Biochemist: The target is a replication protein from Bacillaceae, possibly just one domain: MAKYRMIQTNFWTNPIVSEEMTPEDKYFFLYLLTNPHTTQIGIYRITKKQMAFDTGYSIETIHSLMDRMDRHHDVIRYNPDTRELAIKNWGKYNLHKGGKPINDCIISELQEVQDTSLIPYI

The starting binder is an antibody Fv, heavy chain (HC) then light (LC), each numbered sequentially: VH: EVQLVQSGAEVKKPGESLKISCKGSGYTFTRYGISWVRQMPGKGLEWMGFIRPSSGRTNYAPSFQGQVTISADKSISTAYLQWSSLKASDTAMYYCARHARLGHSYVLASWGQGTLVTVSS VL: DIQMTQSPSSLSASVGDRVTITCRASQSISSHLAWYQQKPGKAPKLLIYAASSLQSGVPSRFSGSGSGTDFTLTISSLQPEDFATYYCQQNLMSTLTFGQGTKVEIK

The predicted pose of the binder on its target:
Amino acid sequence: MAKYRMIQTNFWTNPIVSEEMTPEDKYFFLYLLTNPHTTQIGIYRITKKQMAFDTGYSIETIHSLMDRMDRHHDVIRYNPDTRELAIKNWGKYNLHKGGKPINDCIISELQEVQDTSLIPYI
Amino acid sequence: EVQLVQSGAEVKKPGESLKISCKGSGYTFTRYGISWVRQMPGKGLEWMGFIRPSSGRTNYAPSFQGQVTISADKSISTAYLQWSSLKASDTAMYYCARHARLGHSYVLASWGQGTLVTVSS
Amino acid sequence: DIQMTQSPSSLSASVGDRVTITCRASQSISSHLAWYQQKPGKAPKLLIYAASSLQSGVPSRFSGSGSGTDFTLTISSLQPEDFATYYCQQNLMSTLTFGQGTKVEIK
């Protein structure tokens, strides 16, 4: 579980976020970028039930939010079989601080990815 | 002013290919998605699918998946709808429309003038 | 996919009449509903977004209401330019769907 996750302030100036996303979409996208299940690589395992619990939305609302993030906004990919979520262009939202511990974490996390087709999107 | 200008009417035979166009102007073309909407003679509106021009990502209505191809050329601010093999049942008016966010909603805010496609023997 | 059912499929009305058109979604769409007007030979025009918000330039005689599965478009006093076909559309999901349309004709 991540203790904290830093987000670049240019999140708010990204045209997709600022002009395309509704307030509900912005909240949910921030949730996906910052929840405790997030990883250094931007691919992590999470269920839609966990998303509903964390955000306070119904499971039906989570289905619609996930569909919009994936198919309309094109900012995520989700594998429902492996329960793996990938944030497209993850580095755009989260700066990696260099150094060996972070690089070792990245290598370890990449080795644990089940759906390797998600890796090109981060 | 946002404008979507579509290519002209088409008269085709079954089995022929076709690619119709929708050129956007008056806005940043890559920032907003484009939908295609079919209206068969005397019938209602049917959403066919969507493209995000910045990435080329498409999303199709289930009944149109595999039946048409939506594409875009962002260098000339143009979206396309194409068939590899037309059927008589493809006879319809085809609209392109630009997506917009208004408040807490997504809408088809700006529409092209339509392209009439007639497919007959 | 979410099915949208409009009622009635057509109606006849006189100038000055109050006109009510309904739209039902096959599942809850909250307030993610738009209304469009289409005149013969013309592209559709957005009237209402977010179930009840008027698009810029749309006369105040048009109003929308509803949430969840049941929605209403009302024209408080029908004008000659309002004879057209009206479509609802859900925009909750990325696969947008239209209602089948309601034709408003001169009585």

Where does it sit?

Structural biologist: On a mostly helical patch spanning target P15 to K26 and H63 to R77, rich in acids, arginines and histidines. Every structure and outcome here is computed, with no lab measurement.

Biochemist: True or false: HC S55G/R57I/R101L/Y106R is predicted to bind about as well as the start.

Structural biologist: False; far worse, with no reliable pose. The changes remove HC R57's salt bridges to target D70 and D74, and hydrogen bonds from HC S55, R101 and Y106. No single change can be blamed.

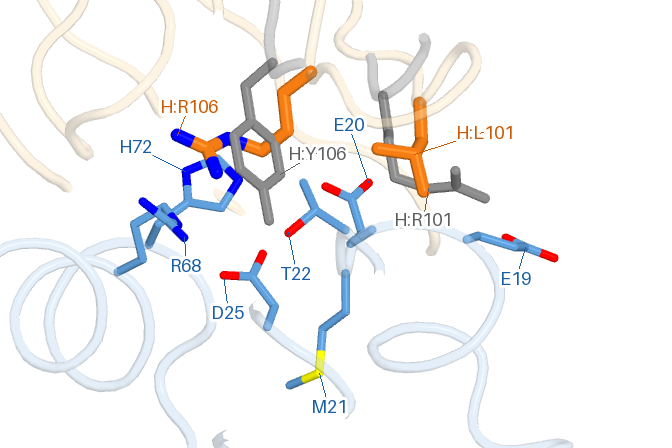
HC Y106R/R101L near target E19, D25 and H72, with old side chains gray, new ones orange and target residues blue. Dashes in these pictures mark polar contacts in a single prediction; the text goes by what most predictions agree on, which may be fewer bonds.

Biochemist: How does HC Y32F/R101H change predicted binding?

Structural biologist: It erodes it severely, leaving no convincing complex. Phenylalanine lacks the hydroxyl that bonds to target E19, and histidine may not reach the backbone of target E19 and M21 as arginine does.

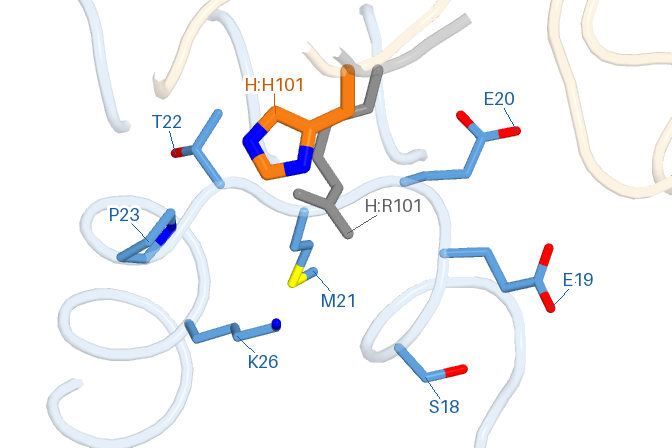
HC R101H near target E19, M21 and T22.

Biochemist: What affinity change is expected for HC R57Q?

Structural biologist: A large decrease, with no dependable pose. Glutamine can hydrogen-bond but cannot form salt bridges, so this CDR-H2 position probably needs its charge against target D70 and D74.

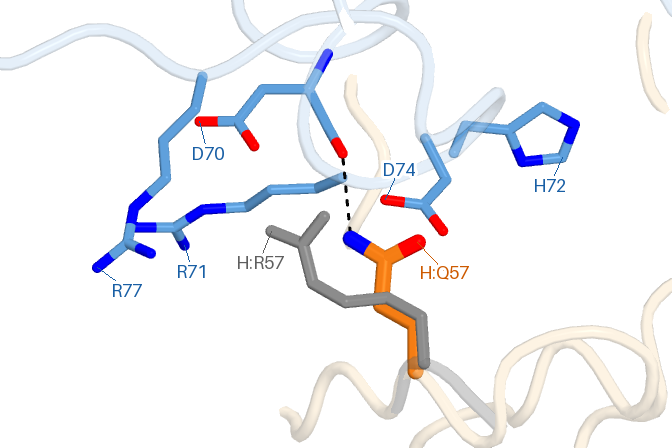
HC R57Q near target D70, D74 and R77.

Biochemist: Is modelled binding diminished by HC R57L/Y106Q with LC L92G/S94G?

Structural biologist: Yes, greatly; no clear pose emerges. Losing HC R57 could suffice, but the HC Y106 ring and the LC side chains against target S64 and D67 go too.

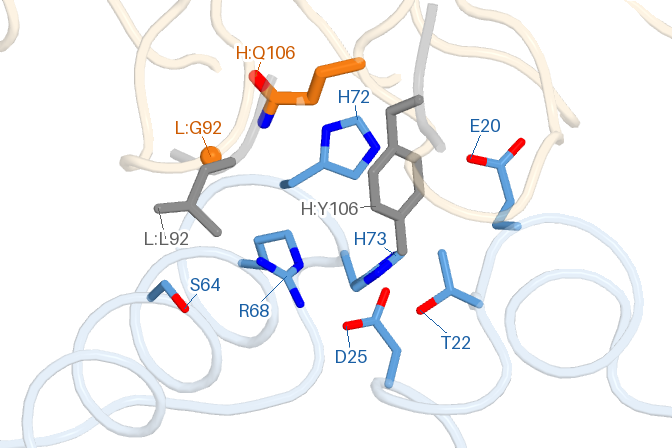
HC Y106Q and LC L92G laid onto the earlier pose, near target D25, S64 and R68.

Biochemist: Is predicted binding lost with LC S94T?

Structural biologist: It declines. Threonine keeps serine's hydrogen bonds to target D67 and adds packing there, but HC contacts with target E19, E20 and H72 drop away. Perhaps the extra methyl in CDR-L3 nudges the whole Fv.

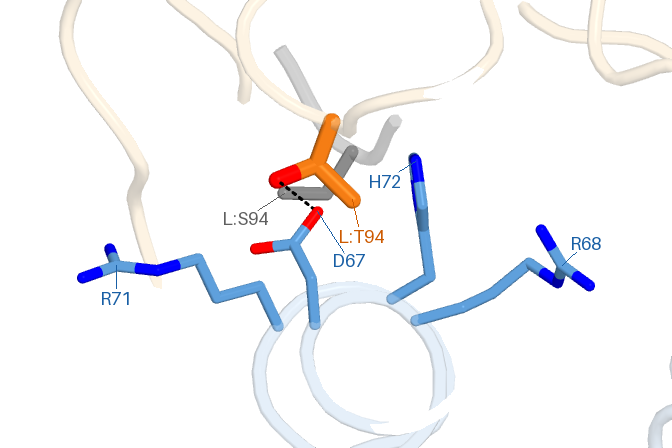
LC S94T near target D67 and R71.

Biochemist: True or false: HC R52T and the working design, still the start, should bind about equally.

Structural biologist: False; the variant is predicted to bind far worse and has no trustworthy pose. The CDR-H2 arginine links both stretches of the site, pairing with target E20 and bonding to the H72 backbone. Threonine is short and uncharged.

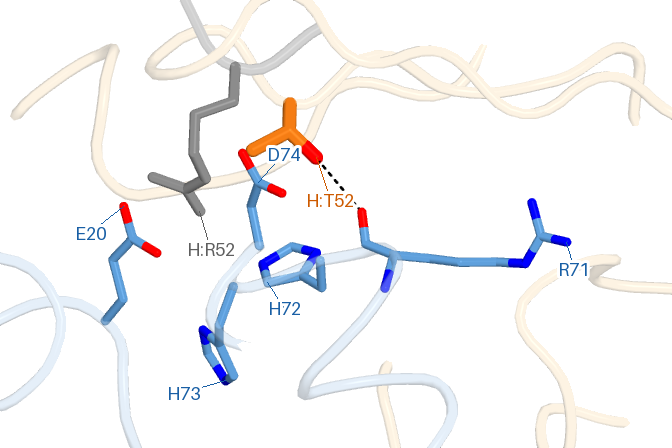
HC R52T near target E20, H72 and H73.

Biochemist: What does HC G33L with LC L92Q do to computed binding?

Structural biologist: It boosts it, so both carry forward. Leucine rests against target H72, where glycine made no steady contact, although HC F50 loses its packing there. Glutamine adds hydrogen bonds to target S64 and R68. Either change could be responsible.

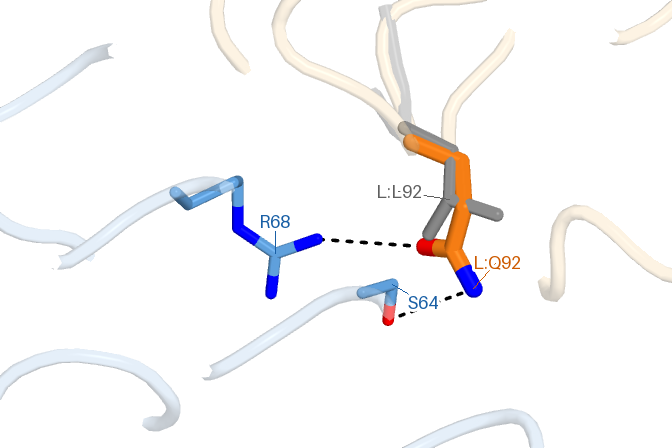
LC L92Q near target S64 and R68.

Biochemist: What affinity change is expected from adding HC Y32R?

Structural biologist: An increase, and it joins the working design. Both residues only graze target E19 and E20, so the contacts don't explain it. A positive charge in CDR-H1 plausibly suits those acids.

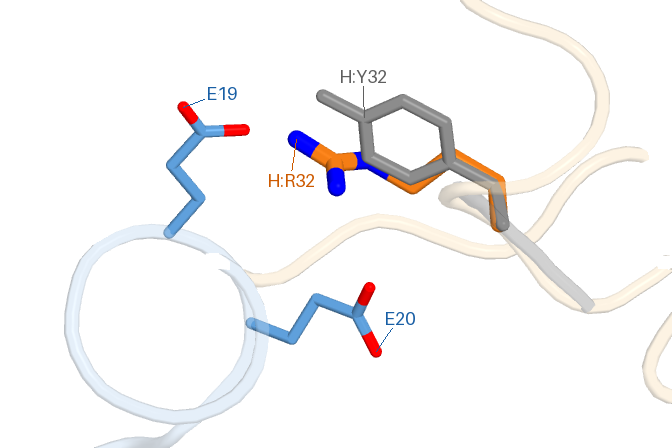
HC Y32R near target E19 and E20.

Biochemist: Is predicted binding diminished in HC R31T/F50N/S55A/R101I?

Structural biologist: Yes, sharply, despite new backbone bonds elsewhere. HC T31 gives up arginine's packing on target P15. HC I101 still touches target E20 but loses M21 and T22. The other two positions had little contact, making the arginines the likelier cause.

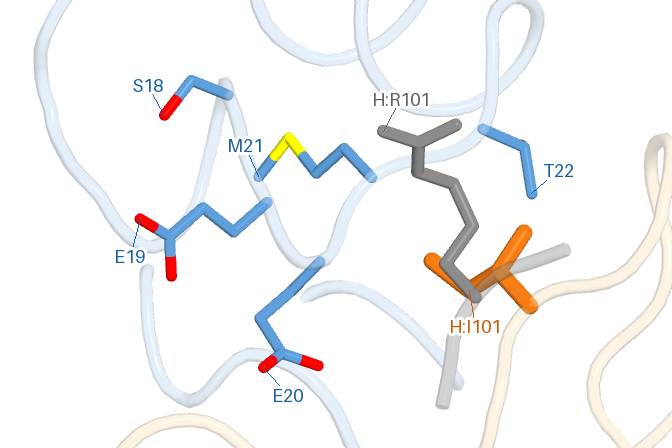
HC R101I near target E20, M21 and T22.

Biochemist: Is modelled binding lost with HC R32H/H99Y/R101Y and LC S94N?

Structural biologist: Yes, it falls steeply, with no credible pose. HC R101's hold on target E20 to T22 and LC S94's bonds to target D67 are both at stake, so the cause is unresolved.

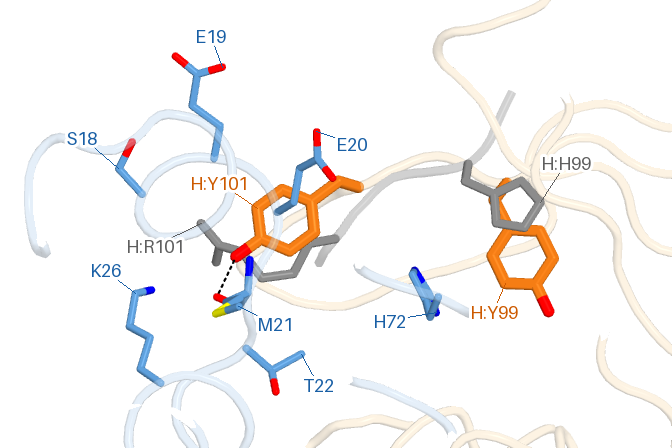
HC R101Y/H99Y near target E20, M21 and H72.

Biochemist: True or false: HC H104N/V107G with LC H32Y/Q92L is predicted to match the working design.

Structural biologist: False; it is predicted to bind better, and all four are kept. In CDR-L1, tyrosine retains histidine's hydrogen bond to target E24 and also bonds to and lies against R68. That is suggestive, though not isolated. The HC positions make little or no contact, and LC 92 reverts to leucine, so glutamine's extra bonds seem dispensable here.

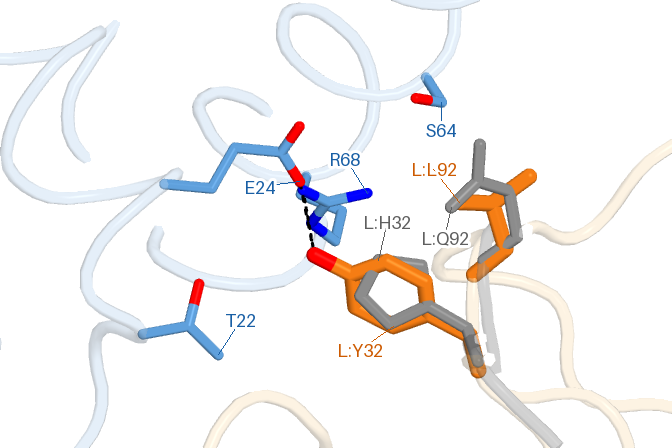
LC Q92L/H32Y near target E24, S64 and R68.

Biochemist: How does HC R52Q alter predicted binding?

Structural biologist: It erodes it. Glutamine keeps the bond to the target H72 backbone but loses the E20 salt bridge and H73 packing. Hydrogen bonding alone apparently does only part of the job.

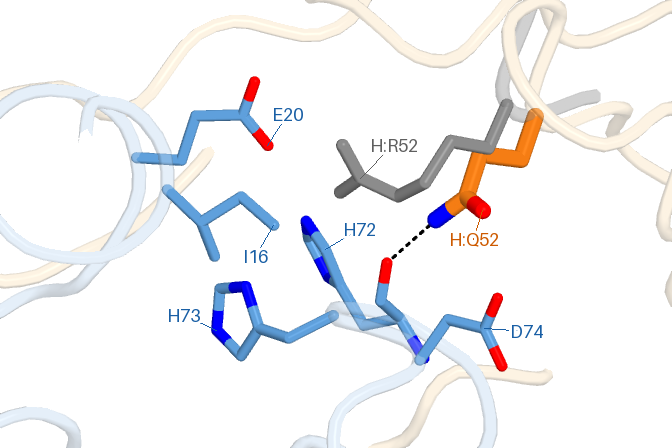
HC R52Q near target E20, H72 and H73.

Biochemist: And the expected affinity change for HC R52E?

Structural biologist: A large decrease, with no settled pose. Glutamate puts negative charge where arginine paired with target E20, and repulsion probably explains why it fares worse than glutamine.

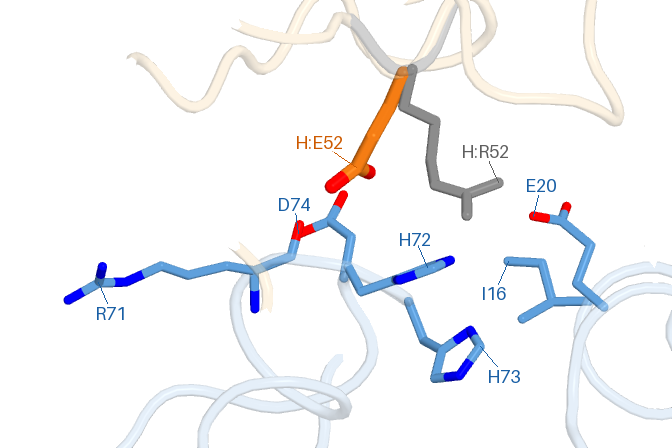
HC R52E laid onto the earlier pose, near target E20, H72 and D74.

Biochemist: Is computed binding diminished with HC N104V?

Structural biologist: Yes, greatly. Asparagine only brushes target T22 and P23, whereas valine meets H72 in a shifted pose. HC R31 loses target P15, HC R32 its salt bridge to target E19, and HC L33 its packing on target H72. A branched, nonpolar residue may reshape CDR-H3.

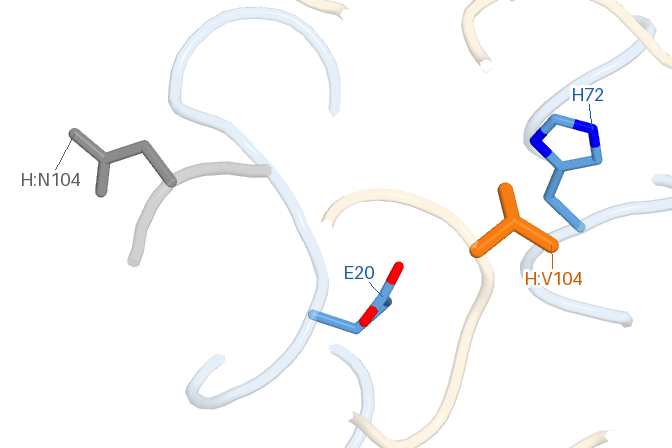
HC N104V near target E20 and H72, with the old binder laid onto the new pose.

Biochemist: Is predicted binding lost with HC S55R?

Structural biologist: No, it's about the same, and serine stays. Its hydrogen bond to target D74 becomes a salt bridge and a backbone bond, but nearby target K88 may repel arginine enough to cancel the gain.

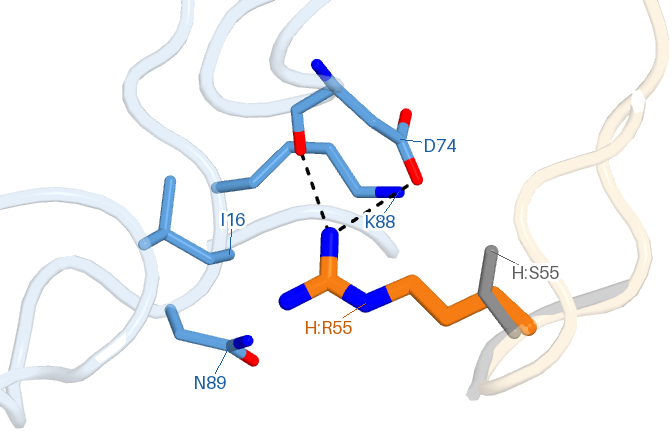
HC S55R near target D74 and K88.

Biochemist: True or false: HC R52T/R101Y/Y106Q with LC S94N should bind about like the working design.

Structural biologist: False; far worse is predicted, with no reliable pose. HC R52T was already damaging alone. The other changes replace side chains that bond to target M21, D25 and D67, among others.

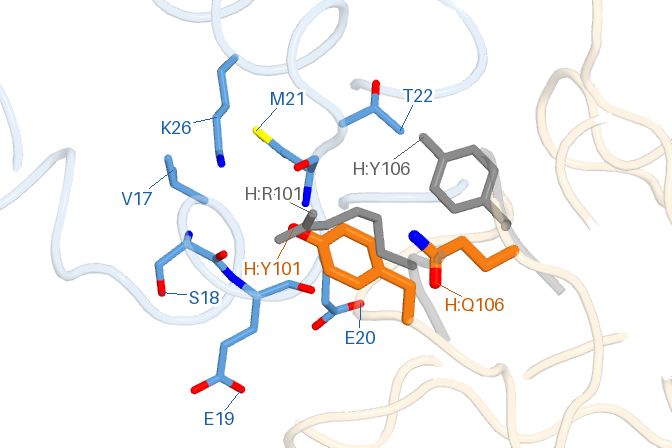
HC R101Y/Y106Q laid onto the earlier pose, near target E20, M21 and T22.

Biochemist: Which design comes out best?

Structural biologist: The one carrying HC Y32R/G33L/H104N/V107G and LC H32Y, predicted to bind far better than the start, with a confidently modelled interface: VH: EVQLVQSGAEVKKPGESLKISCKGSGYTFTRRLISWVRQMPGKGLEWMGFIRPSSGRTNYAPSFQGQVTISADKSISTAYLQWSSLKASDTAMYYCARHARLGNSYGLASWGQGTLVTVSS VL: DIQMTQSPSSLSASVGDRVTITCRASQSISSYLAWYQQKPGKAPKLLIYAASSLQSGVPSRFSGSGSGTDFTLTISSLQPEDFATYYCQQNLMSTLTFGQGTKVEIK

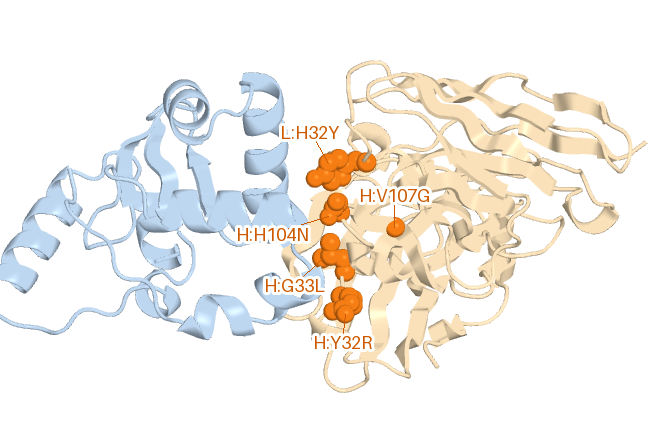
The final complex, target pale blue and binder pale orange, with side chains that differ from the start as orange spheres.

Biochemist: So what does this target want?

Structural biologist: The predictions favor arginines facing its acids: HC R52 at target E20, HC R57 at target D70 and D74, and HC R32, which ends up paired with target E19 alongside HC R31. Single changes support those first three. HC R101 and Y106 also look important, holding target S18 to D25 and, for the tyrosine, R68, H72 and H73, though neither changes alone.

Around that core, the favored design has HC L33 against target H72, LC Y32 spanning target E24 and R68, and a small LC S94 at target D67. The predictions argue against neutralizing HC 52 or 57, an acid at HC 52, threonine at LC 94 and valine at HC 104. Extra positive charge at HC 55, beside target K88, brings no predicted benefit.